# Single-residue replacements in an antibody Fv designed against a phage tail assembly chaperone-like protein

The target was a phage tail assembly chaperone-like domain-containing protein from Gammaproteobacteria, of which the sequence used may represent one domain. Its site was a largely helical surface with adjoining loop residues, bearing a mixture of charged, polar and nonpolar side chains.

Target sequence: MTVYQTEEMIVQSKWGDVRYARAILLKQADEMVNIANDKGEDSALFRQYRQSLRDIPQTYDNPDDIIWPAKPTL

Starting Fv: VH: EVQLVESGGGLVQPGGSLRLSCAASGFNVNYYEMSWVRQAPGKGLEWVASIRTYKGTIDYADSVKGRFTISADTSKNTAYLQMNSLRAEDTAVYYCARLDEKYWAFDLWGQGTLVTVSS VL: DIQMTQSPSSLSASVGDRVTITCRASQDILDELAWYQQKPGKAPKLLIYSASSLLSGVPSRFSGSGSGTDFTLTISSLQPEDFATYYCQQNDSLPYTFGQGTKVEIK

Backbone model:
Amino acid sequence: MTVYQTEEMIVQSKWGDVRYARAILLKQADEMVNIANDKGEDSALFRQYRQSLRDIPQTYDNPDDIIWPAKPTL
Amino acid sequence: EVQLVESGGGLVQPGGSLRLSCAASGFNVNYYEMSWVRQAPGKGLEWVASIRTYKGTIDYADSVKGRFTISADTSKNTAYLQMNSLRAEDTAVYYCARLDEKYWAFDLWGQGTLVTVSS
Amino acid sequence: DIQMTQSPSSLSASVGDRVTITCRASQDILDELAWYQQKPGKAPKLLIYSASSLLSGVPSRFSGSGSGTDFTLTISSLQPEDFATYYCQQNDSLPYTFGQGTKVEIK
């Protein structure tokens, strides 16, 4: 197995895991925004968290460099 | 340079068969979801089939299920679409496309190969 | 199956115009939407992934927005090379489905 082929396989597999986890967190972020809005509270922190999650594939080239945004509390 | 080159299109009578090939260079088909997407003349795009050799999974559109078979030969870095029991409505340009996990979108397409099914 | 509905099906515009194309999914697809450009006789070309992320090498006059069910592609100042057909596509669930396309023509 060449170094190039090993790296490509690892990067693709890691991005798959990243997008899977990101989708779960995006669904949770949408719920946090909905709860805050339903209560008449400011949802700005939850919307910022959601946007940080959305931006992950564009922000990072290497999945090992990802700094996951901290989940805000309800 | 990364690229996909389709071949095997042509004119065939209804009920006939064709095998399309999608030769990849610059990347390994085994590490990506490889798909066929077709476009009937003057029409939009329709997903046909996908193979994920790294997971051992295959999926088909309902319109081709039981008639078409997608496969890959990783030693030749090539994906295939075996098309049997062809119908006039299968007439289209057939594109091979790669799904990149980072983008979760088809970031690389071949030039397409025309399949014409007519008497 | 998730239906993708584009509006308009065609439009005429002049160089320099702002062009807006909309895409609506029949159910929530988060941000799992891509935009493609296709010129006559050519394969589609990926422009936007994850609803709003611009692929490297795509001019910054292209932008995407939306989440859930309603999405928009905007070309801020139309250039001669932008006359093409544009497709949205969801990859949230199989079968992957495309909008019917929007043809952008010279006025």

Every structure and binding outcome described here came from computation, and none from experiment. Binder residues are marked HC (heavy chain) or LC (light chain), and unmarked residues belong to the target. Numbering is sequential along each chain and follows no antibody convention.

In the starting model, HC CDR1 lay against Glu8, Met9 and Gln12, and HC CDR3 reached from Gln12, Trp15 and Arg19 to the loop at Tyr60 and Asp61. The LC met helical residues from Arg19 to Asp30 and from Arg54 to Gln58. Each variant carried one script-chosen replacement and was compared with the template, meaning the best design up to that point.

## Variant 1: LC L30W

LC Leu30, in CDR1, rested against Ala23 and Lys27 and was replaced with tryptophan. According to the model, this likely diminished binding severely, and the starting design remained the template. The variant could not be placed on the target with confidence, so its contacts were unknown. The indole may have been too bulky for the space that leucine occupied.

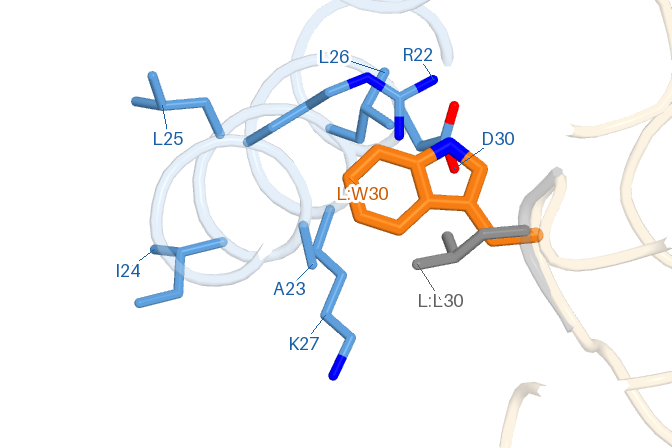
LC L30W, overlaid on the template's pose near Ala23, Leu26, Lys27 and Asp30, with the old side chain in gray, the new one in orange and target residues in blue. Only one of the repeated predictions is pictured each time, with dashes for its possible hydrogen bonds; the discussion ignores those that don't recur across predictions.

## Variant 2: HC E101A

HC Glu101, in CDR3, was changed to alanine. The glutamate had contacted Gln12, Trp15 and Gly16, with its backbone hydrogen-bonded to Gln12. The predicted grip on the target tightened, and this variant became the template. Alanine kept the backbone bond and the packing against Gln12 and Trp15, giving up only Gly16. The carboxylate had formed no salt bridge, so its removal plausibly spared the cost of partly burying an unpaired charge.

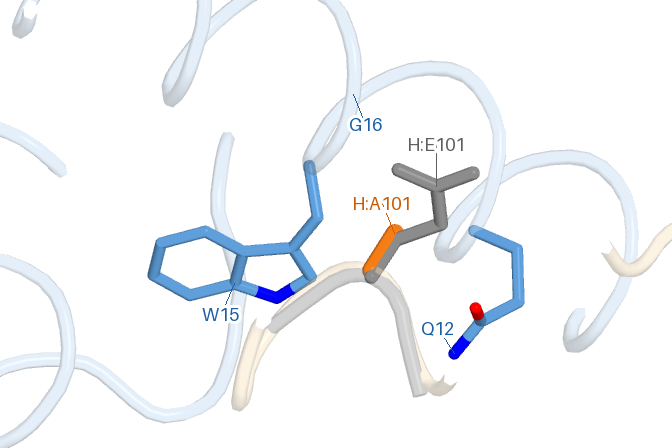
HC E101A with target residues Gln12, Trp15 and Gly16.

## Variant 3: HC L99F

Phenylalanine replaced HC Leu99, a CDR3 residue that only grazed Gln12. In our computational screen, this was predicted to strengthen binding, and it was carried forward with HC E101A. The new ring made no persistent contact with the target. Nearby, HC Lys102 gained a hydrogen bond to the Pro57 backbone and lost its salt bridge to Asp61. The benefit was therefore probably indirect, perhaps arising from a change in how the loop was supported.

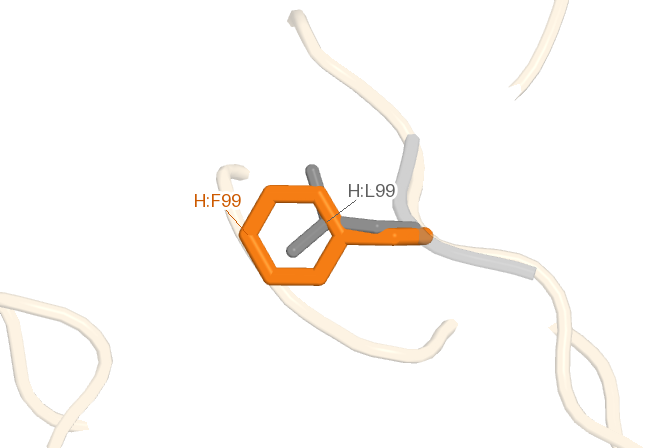
HC L99F, with no target residue near enough to be drawn.

## Variant 4: LC L30W

On the template carrying HC E101A and L99F, tryptophan was introduced at LC Leu30, which still lay against Ala23 and Lys27. Where this replacement was made, the computed affinity fell sharply, and leucine was retained. Tryptophan packed against Lys27 and Asp30 and hydrogen-bonded to Asp30, but no longer touched Ala23. The added polar bond apparently could not compensate for a poorer nonpolar fit against the helix.

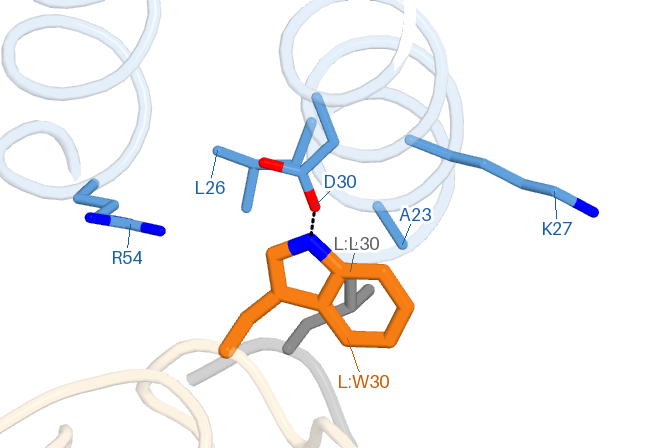
LC L30W with target residues Ala23, Leu26, Lys27, Asp30 and Arg54.

## Variant 5: LC L30H

The same leucine, in contact with Ala23 and Lys27, was next replaced with histidine. In this variant, the modelled bond with the target was weaker than in the template, which was kept. Histidine lay against Leu26 and Lys27 and, like tryptophan, gained a hydrogen bond to Asp30 while losing Ala23. This suggested that a branched aliphatic group suited the surface around that small alanine better than a flat ring did.

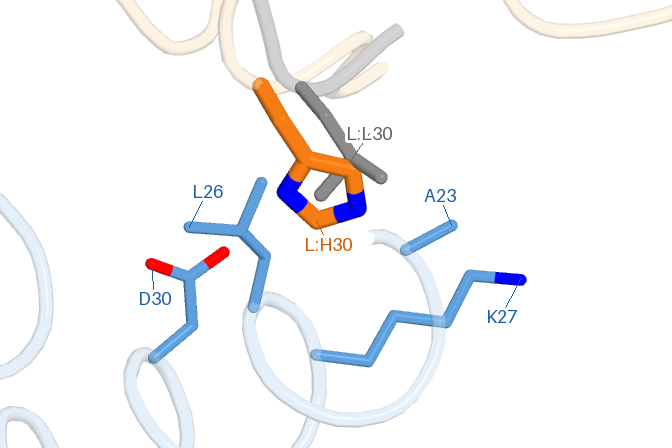
LC L30H with target residues Ala23, Leu26, Lys27 and Asp30.

## Variant 6: HC N28Y

HC Asn28, in CDR1, made only marginal contact with Glu8 and was changed to tyrosine. The model indicated that this likely had little effect on binding, and the template was unchanged. Tyrosine reached Gln5, both packing against it and forming a hydrogen bond. At the edge of the interface, such contacts may have been worth little more than the interactions with water that they displaced.

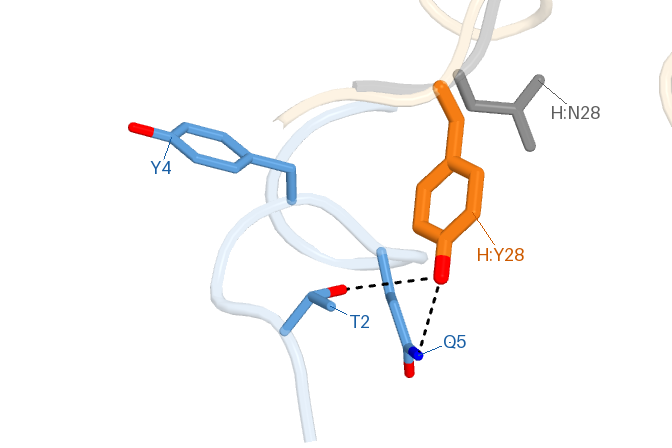
HC N28Y with target residues Thr2, Tyr4 and Gln5.

## Variant 7: LC S50G

Glycine replaced LC Ser50, a CDR2 residue that hydrogen-bonded to Arg19. The computed grip on the target loosened, and the variant was set aside. Glycine made no lasting contact with the target. Loss of the small hydroxyl partner for the arginine was the simplest explanation, although added backbone flexibility could also have contributed.

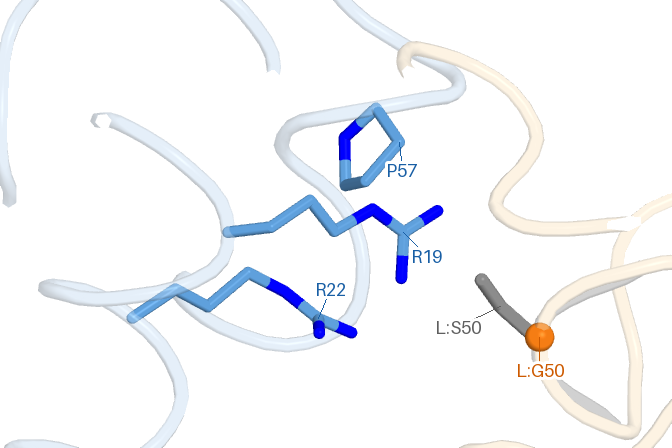
LC S50G with target residues Arg19, Arg22 and Pro57.

## Variant 8: HC Y31F

HC Tyr31, in CDR1, was changed to phenylalanine. In the template it hydrogen-bonded to Thr6 and lay across Thr6, Glu8 and Met9. In our screen, the replacement was predicted to leave binding essentially unchanged, and it was not adopted. Phenylalanine lost the hydrogen bond but packed against Gln5, Glu8 and Met9, implying that the ring mattered more than its hydroxyl.

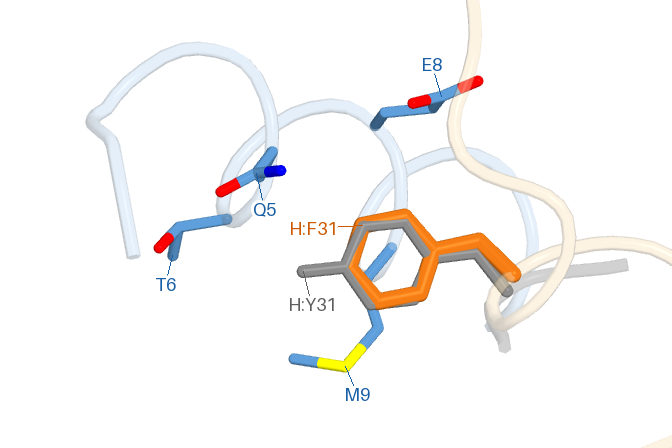
HC Y31F with target residues Gln5, Thr6, Glu8 and Met9.

## Variant 9: HC D100N

HC Asp100, a CDR3 residue hydrogen-bonded to Gln12, was replaced with its neutral counterpart, asparagine. With this replacement, the predicted affinity was preserved, and the template stayed as it was. Asparagine maintained the bond to Gln12, and HC Lys102 recovered its salt bridge to Asp61. A glutamine can pair with either an amide or a carboxylate, which probably explained why the charge was dispensable.

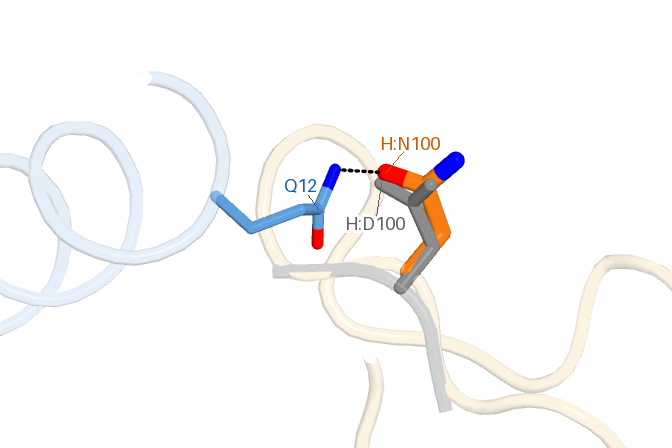
HC D100N with target residue Gln12.

## Variant 10: HC K102G

HC Lys102, in CDR3, was changed to glycine. The lysine had packed against Trp15 and Asp61 and hydrogen-bonded to the Pro57 backbone, while its own backbone bonded to Arg19. The modelled association was far weaker than in the template, and the variant was discarded. Only the backbone bond to Arg19 survived. Removing the side chain presumably left the space between Trp15 and the Pro57 to Asp61 segment unfilled.

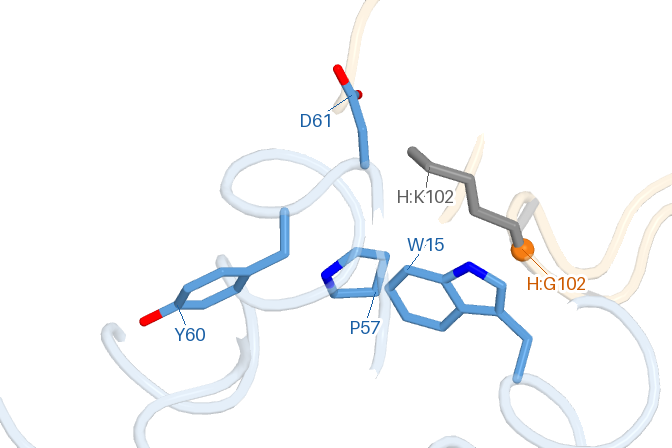
HC K102G with target residues Trp15, Pro57, Tyr60 and Asp61.

## Variant 11: HC I58T

Threonine replaced HC Ile58, a CDR2 residue with no consistent target contact. Judging from the model, this likely made no appreciable difference to binding, and isoleucine was kept. Threonine did not engage the target either, consistent with a position outside the interface that could tolerate a smaller, more polar side chain.

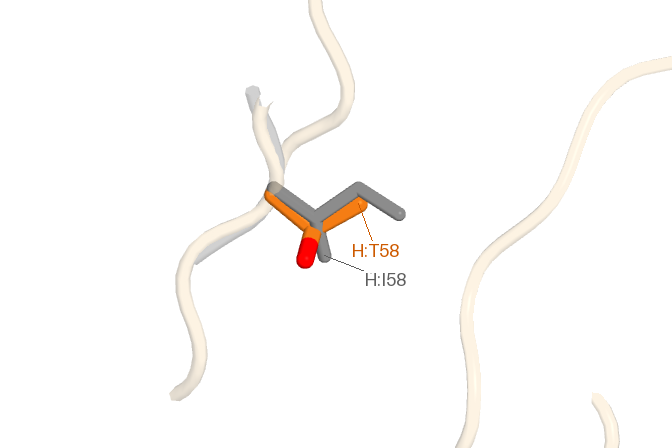
HC I58T, with no target residue within drawing distance.

## Variant 12: HC D100Y

HC Asp100, the hydrogen-bonding partner of Gln12, was replaced with tyrosine. The predicted grip neither tightened nor loosened appreciably, and the template was retained. Tyrosine packed against Gln12 in place of the hydrogen bond, while HC Ala101 lost its own packing on that residue. Together with the asparagine variant, this suggested a permissive position where one kind of contact could be traded for another.

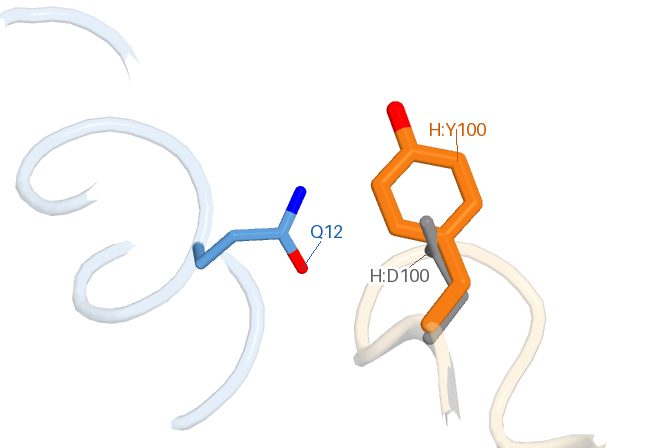
HC D100Y with target residue Gln12.

## Variant 13: HC Y103F

HC Tyr103, in CDR3, bonded to Arg19 through its backbone and was changed to phenylalanine. The screen predicted about the same binding as for the template, and the replacement was not carried forward. The backbone hydrogen bond persisted. Because that interaction did not involve the hydroxyl, there was probably little to lose by removing it.

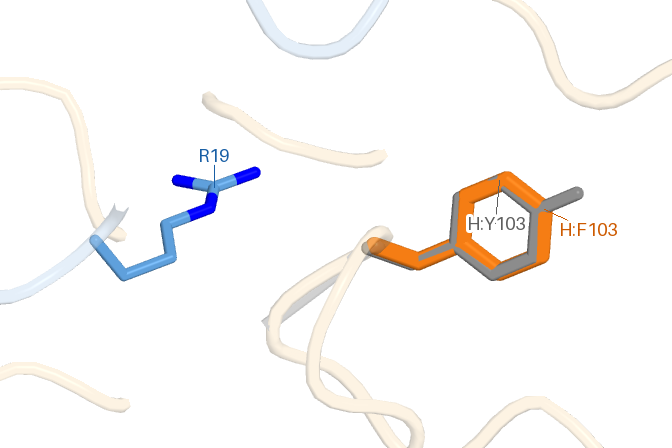
HC Y103F with target residue Arg19.

## Variant 14: HC K102L

Leucine replaced HC Lys102, which contacted Trp15 and Asp61 and hydrogen-bonded to Arg19 and the Pro57 backbone. Where this change was made, the computed affinity slipped, and lysine was retained. Leucine packed against Trp15 and Pro57 and kept the backbone bond to Arg19, but lost the Asp61 contact and the hydrogen bond to Pro57. The penalty was smaller than with glycine, suggesting that nonpolar bulk met part of this position's needs and a polar group supplied the rest.

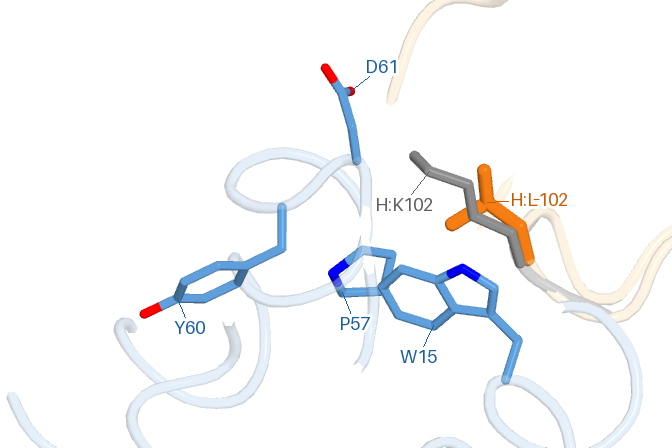
HC K102L with target residues Trp15, Pro57, Tyr60 and Asp61.

## Variant 15: LC D31E

LC Asp31, in CDR1, formed a salt bridge with Arg22 and was lengthened to glutamate. In this variant, the predicted bond with the target was much weaker than in the template, so aspartate was kept. Glutamate still paired with Arg22, and LC Glu32 regained a salt bridge to Arg19 that had been present in the starting design. These contacts did not explain the loss. One possibility was that accommodating the extra methylene strained the loop.

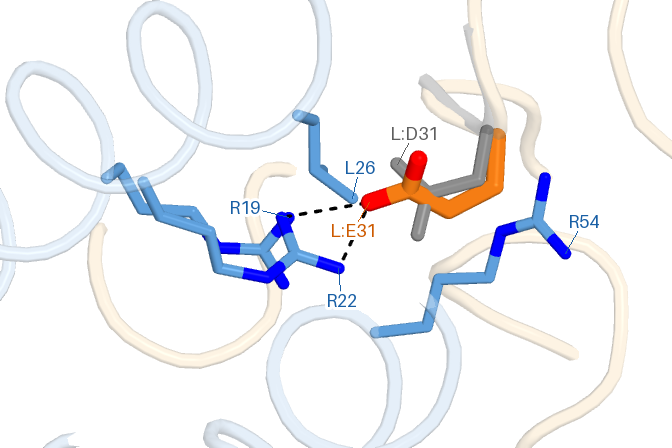
LC D31E with target residues Arg19, Arg22, Leu26 and Arg54.

## Variant 16: HC K102H

HC Lys102, lying against Trp15 and Asp61 and bonded to Arg19 and the Pro57 backbone, was changed to histidine. According to the model, this likely enhanced binding, and the variant became the template. Histidine packed against Trp15, Pro57 and Asp61, kept the backbone bond to Arg19, and hydrogen-bonded to the backbones of both Pro57 and Tyr60. The imidazole appeared to combine the packing seen with leucine and the polar bonding seen with lysine in a less flexible side chain.

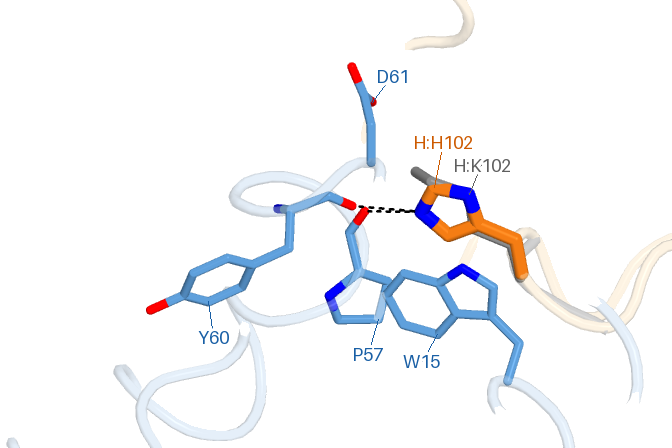
HC K102H with target residues Trp15, Pro57, Tyr60 and Asp61.

## Variant 17: LC L30W

With HC K102H in place, tryptophan was substituted for LC Leu30, which now contacted Ala23, Leu26 and Lys27. The modelled grip loosened greatly, and the template was kept. Tryptophan touched Leu26 and Lys27 and hydrogen-bonded to Asp30, but again lost Ala23. The recurrence of a large penalty on different templates pointed to a local misfit that the HC changes did not relieve.

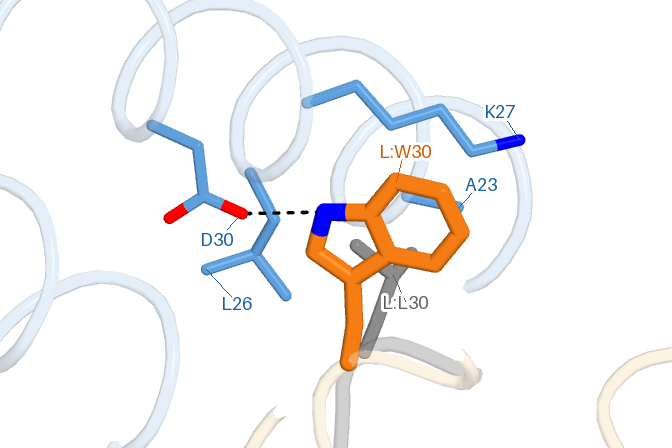
LC L30W with target residues Ala23, Leu26, Lys27 and Asp30.

## Variant 18: HC N28Y

On the same template, tyrosine replaced HC Asn28, which lightly brushed Gln5 and Glu8. In our computational screen, this was predicted to leave binding about the same, and asparagine was retained. Tyrosine rested against Gln5, this time without a hydrogen bond. As before, extra contact at this margin of the site seemed to add little.

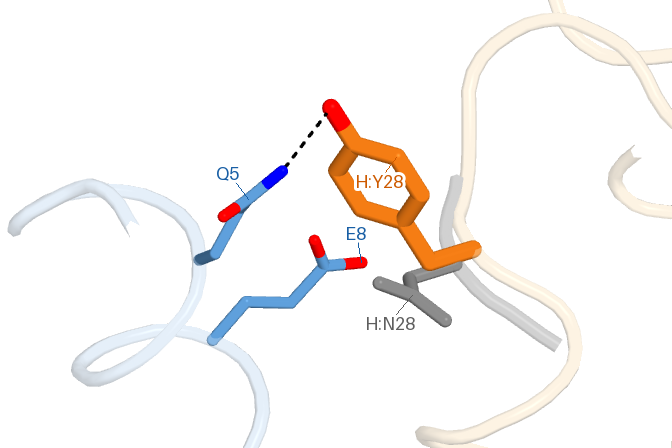
HC N28Y with target residues Gln5 and Glu8.

## The design carrying HC L99F, E101A and K102H

The best design overall was variant 16, which combined HC L99F, E101A and K102H, all in CDR3, with an unaltered LC. Its interface was modelled with confidence, and its predicted binding was far stronger than that of the starting Fv.

Final Fv: VH: EVQLVESGGGLVQPGGSLRLSCAASGFNVNYYEMSWVRQAPGKGLEWVASIRTYKGTIDYADSVKGRFTISADTSKNTAYLQMNSLRAEDTAVYYCARFDAHYWAFDLWGQGTLVTVSS VL: DIQMTQSPSSLSASVGDRVTITCRASQDILDELAWYQQKPGKAPKLLIYSASSLLSGVPSRFSGSGSGTDFTLTISSLQPEDFATYYCQQNDSLPYTFGQGTKVEIK

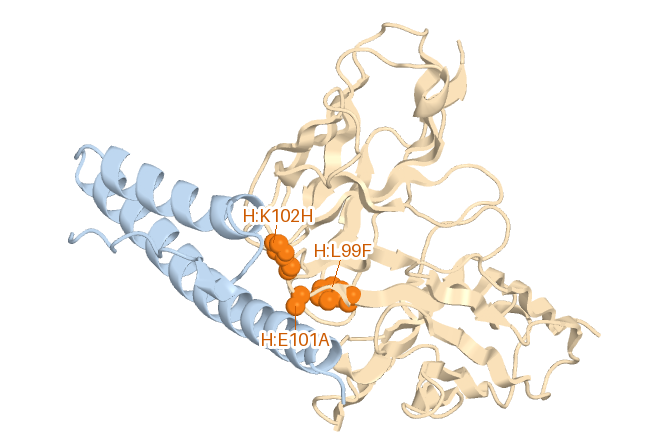
The whole final complex, with the target in pale blue, the binder in pale orange and the side chains of HC L99F, E101A and K102H as orange spheres.

The predictions favored a binder that engaged Gln12, Trp15, Arg19 and the Pro57 to Asp61 segment through HC CDR3. At HC position 102 they favored a side chain able both to pack against Trp15 and to hydrogen-bond to the target backbone, with histidine ahead of lysine, leucine behind it and glycine far behind. Alanine was preferred to glutamate at HC 101, and phenylalanine to leucine at HC 99, the latter probably for indirect reasons.

On the LC, the predictions favored the original side chains: an aliphatic leucine at position 30 against Ala23, Leu26 and Lys27, a short aspartate at 31 for Arg22, and a serine at 50 for Arg19. HC positions 28, 31, 58, 100 and 103 tolerated the replacements tested but gained nothing from them. The changes to avoid, by these predictions, were tryptophan or histidine at LC 30 despite the hydrogen bond they offered to Asp30, a longer acid at LC 31, glycine at LC 50, and loss of either bulk or hydrogen bonding at HC 102.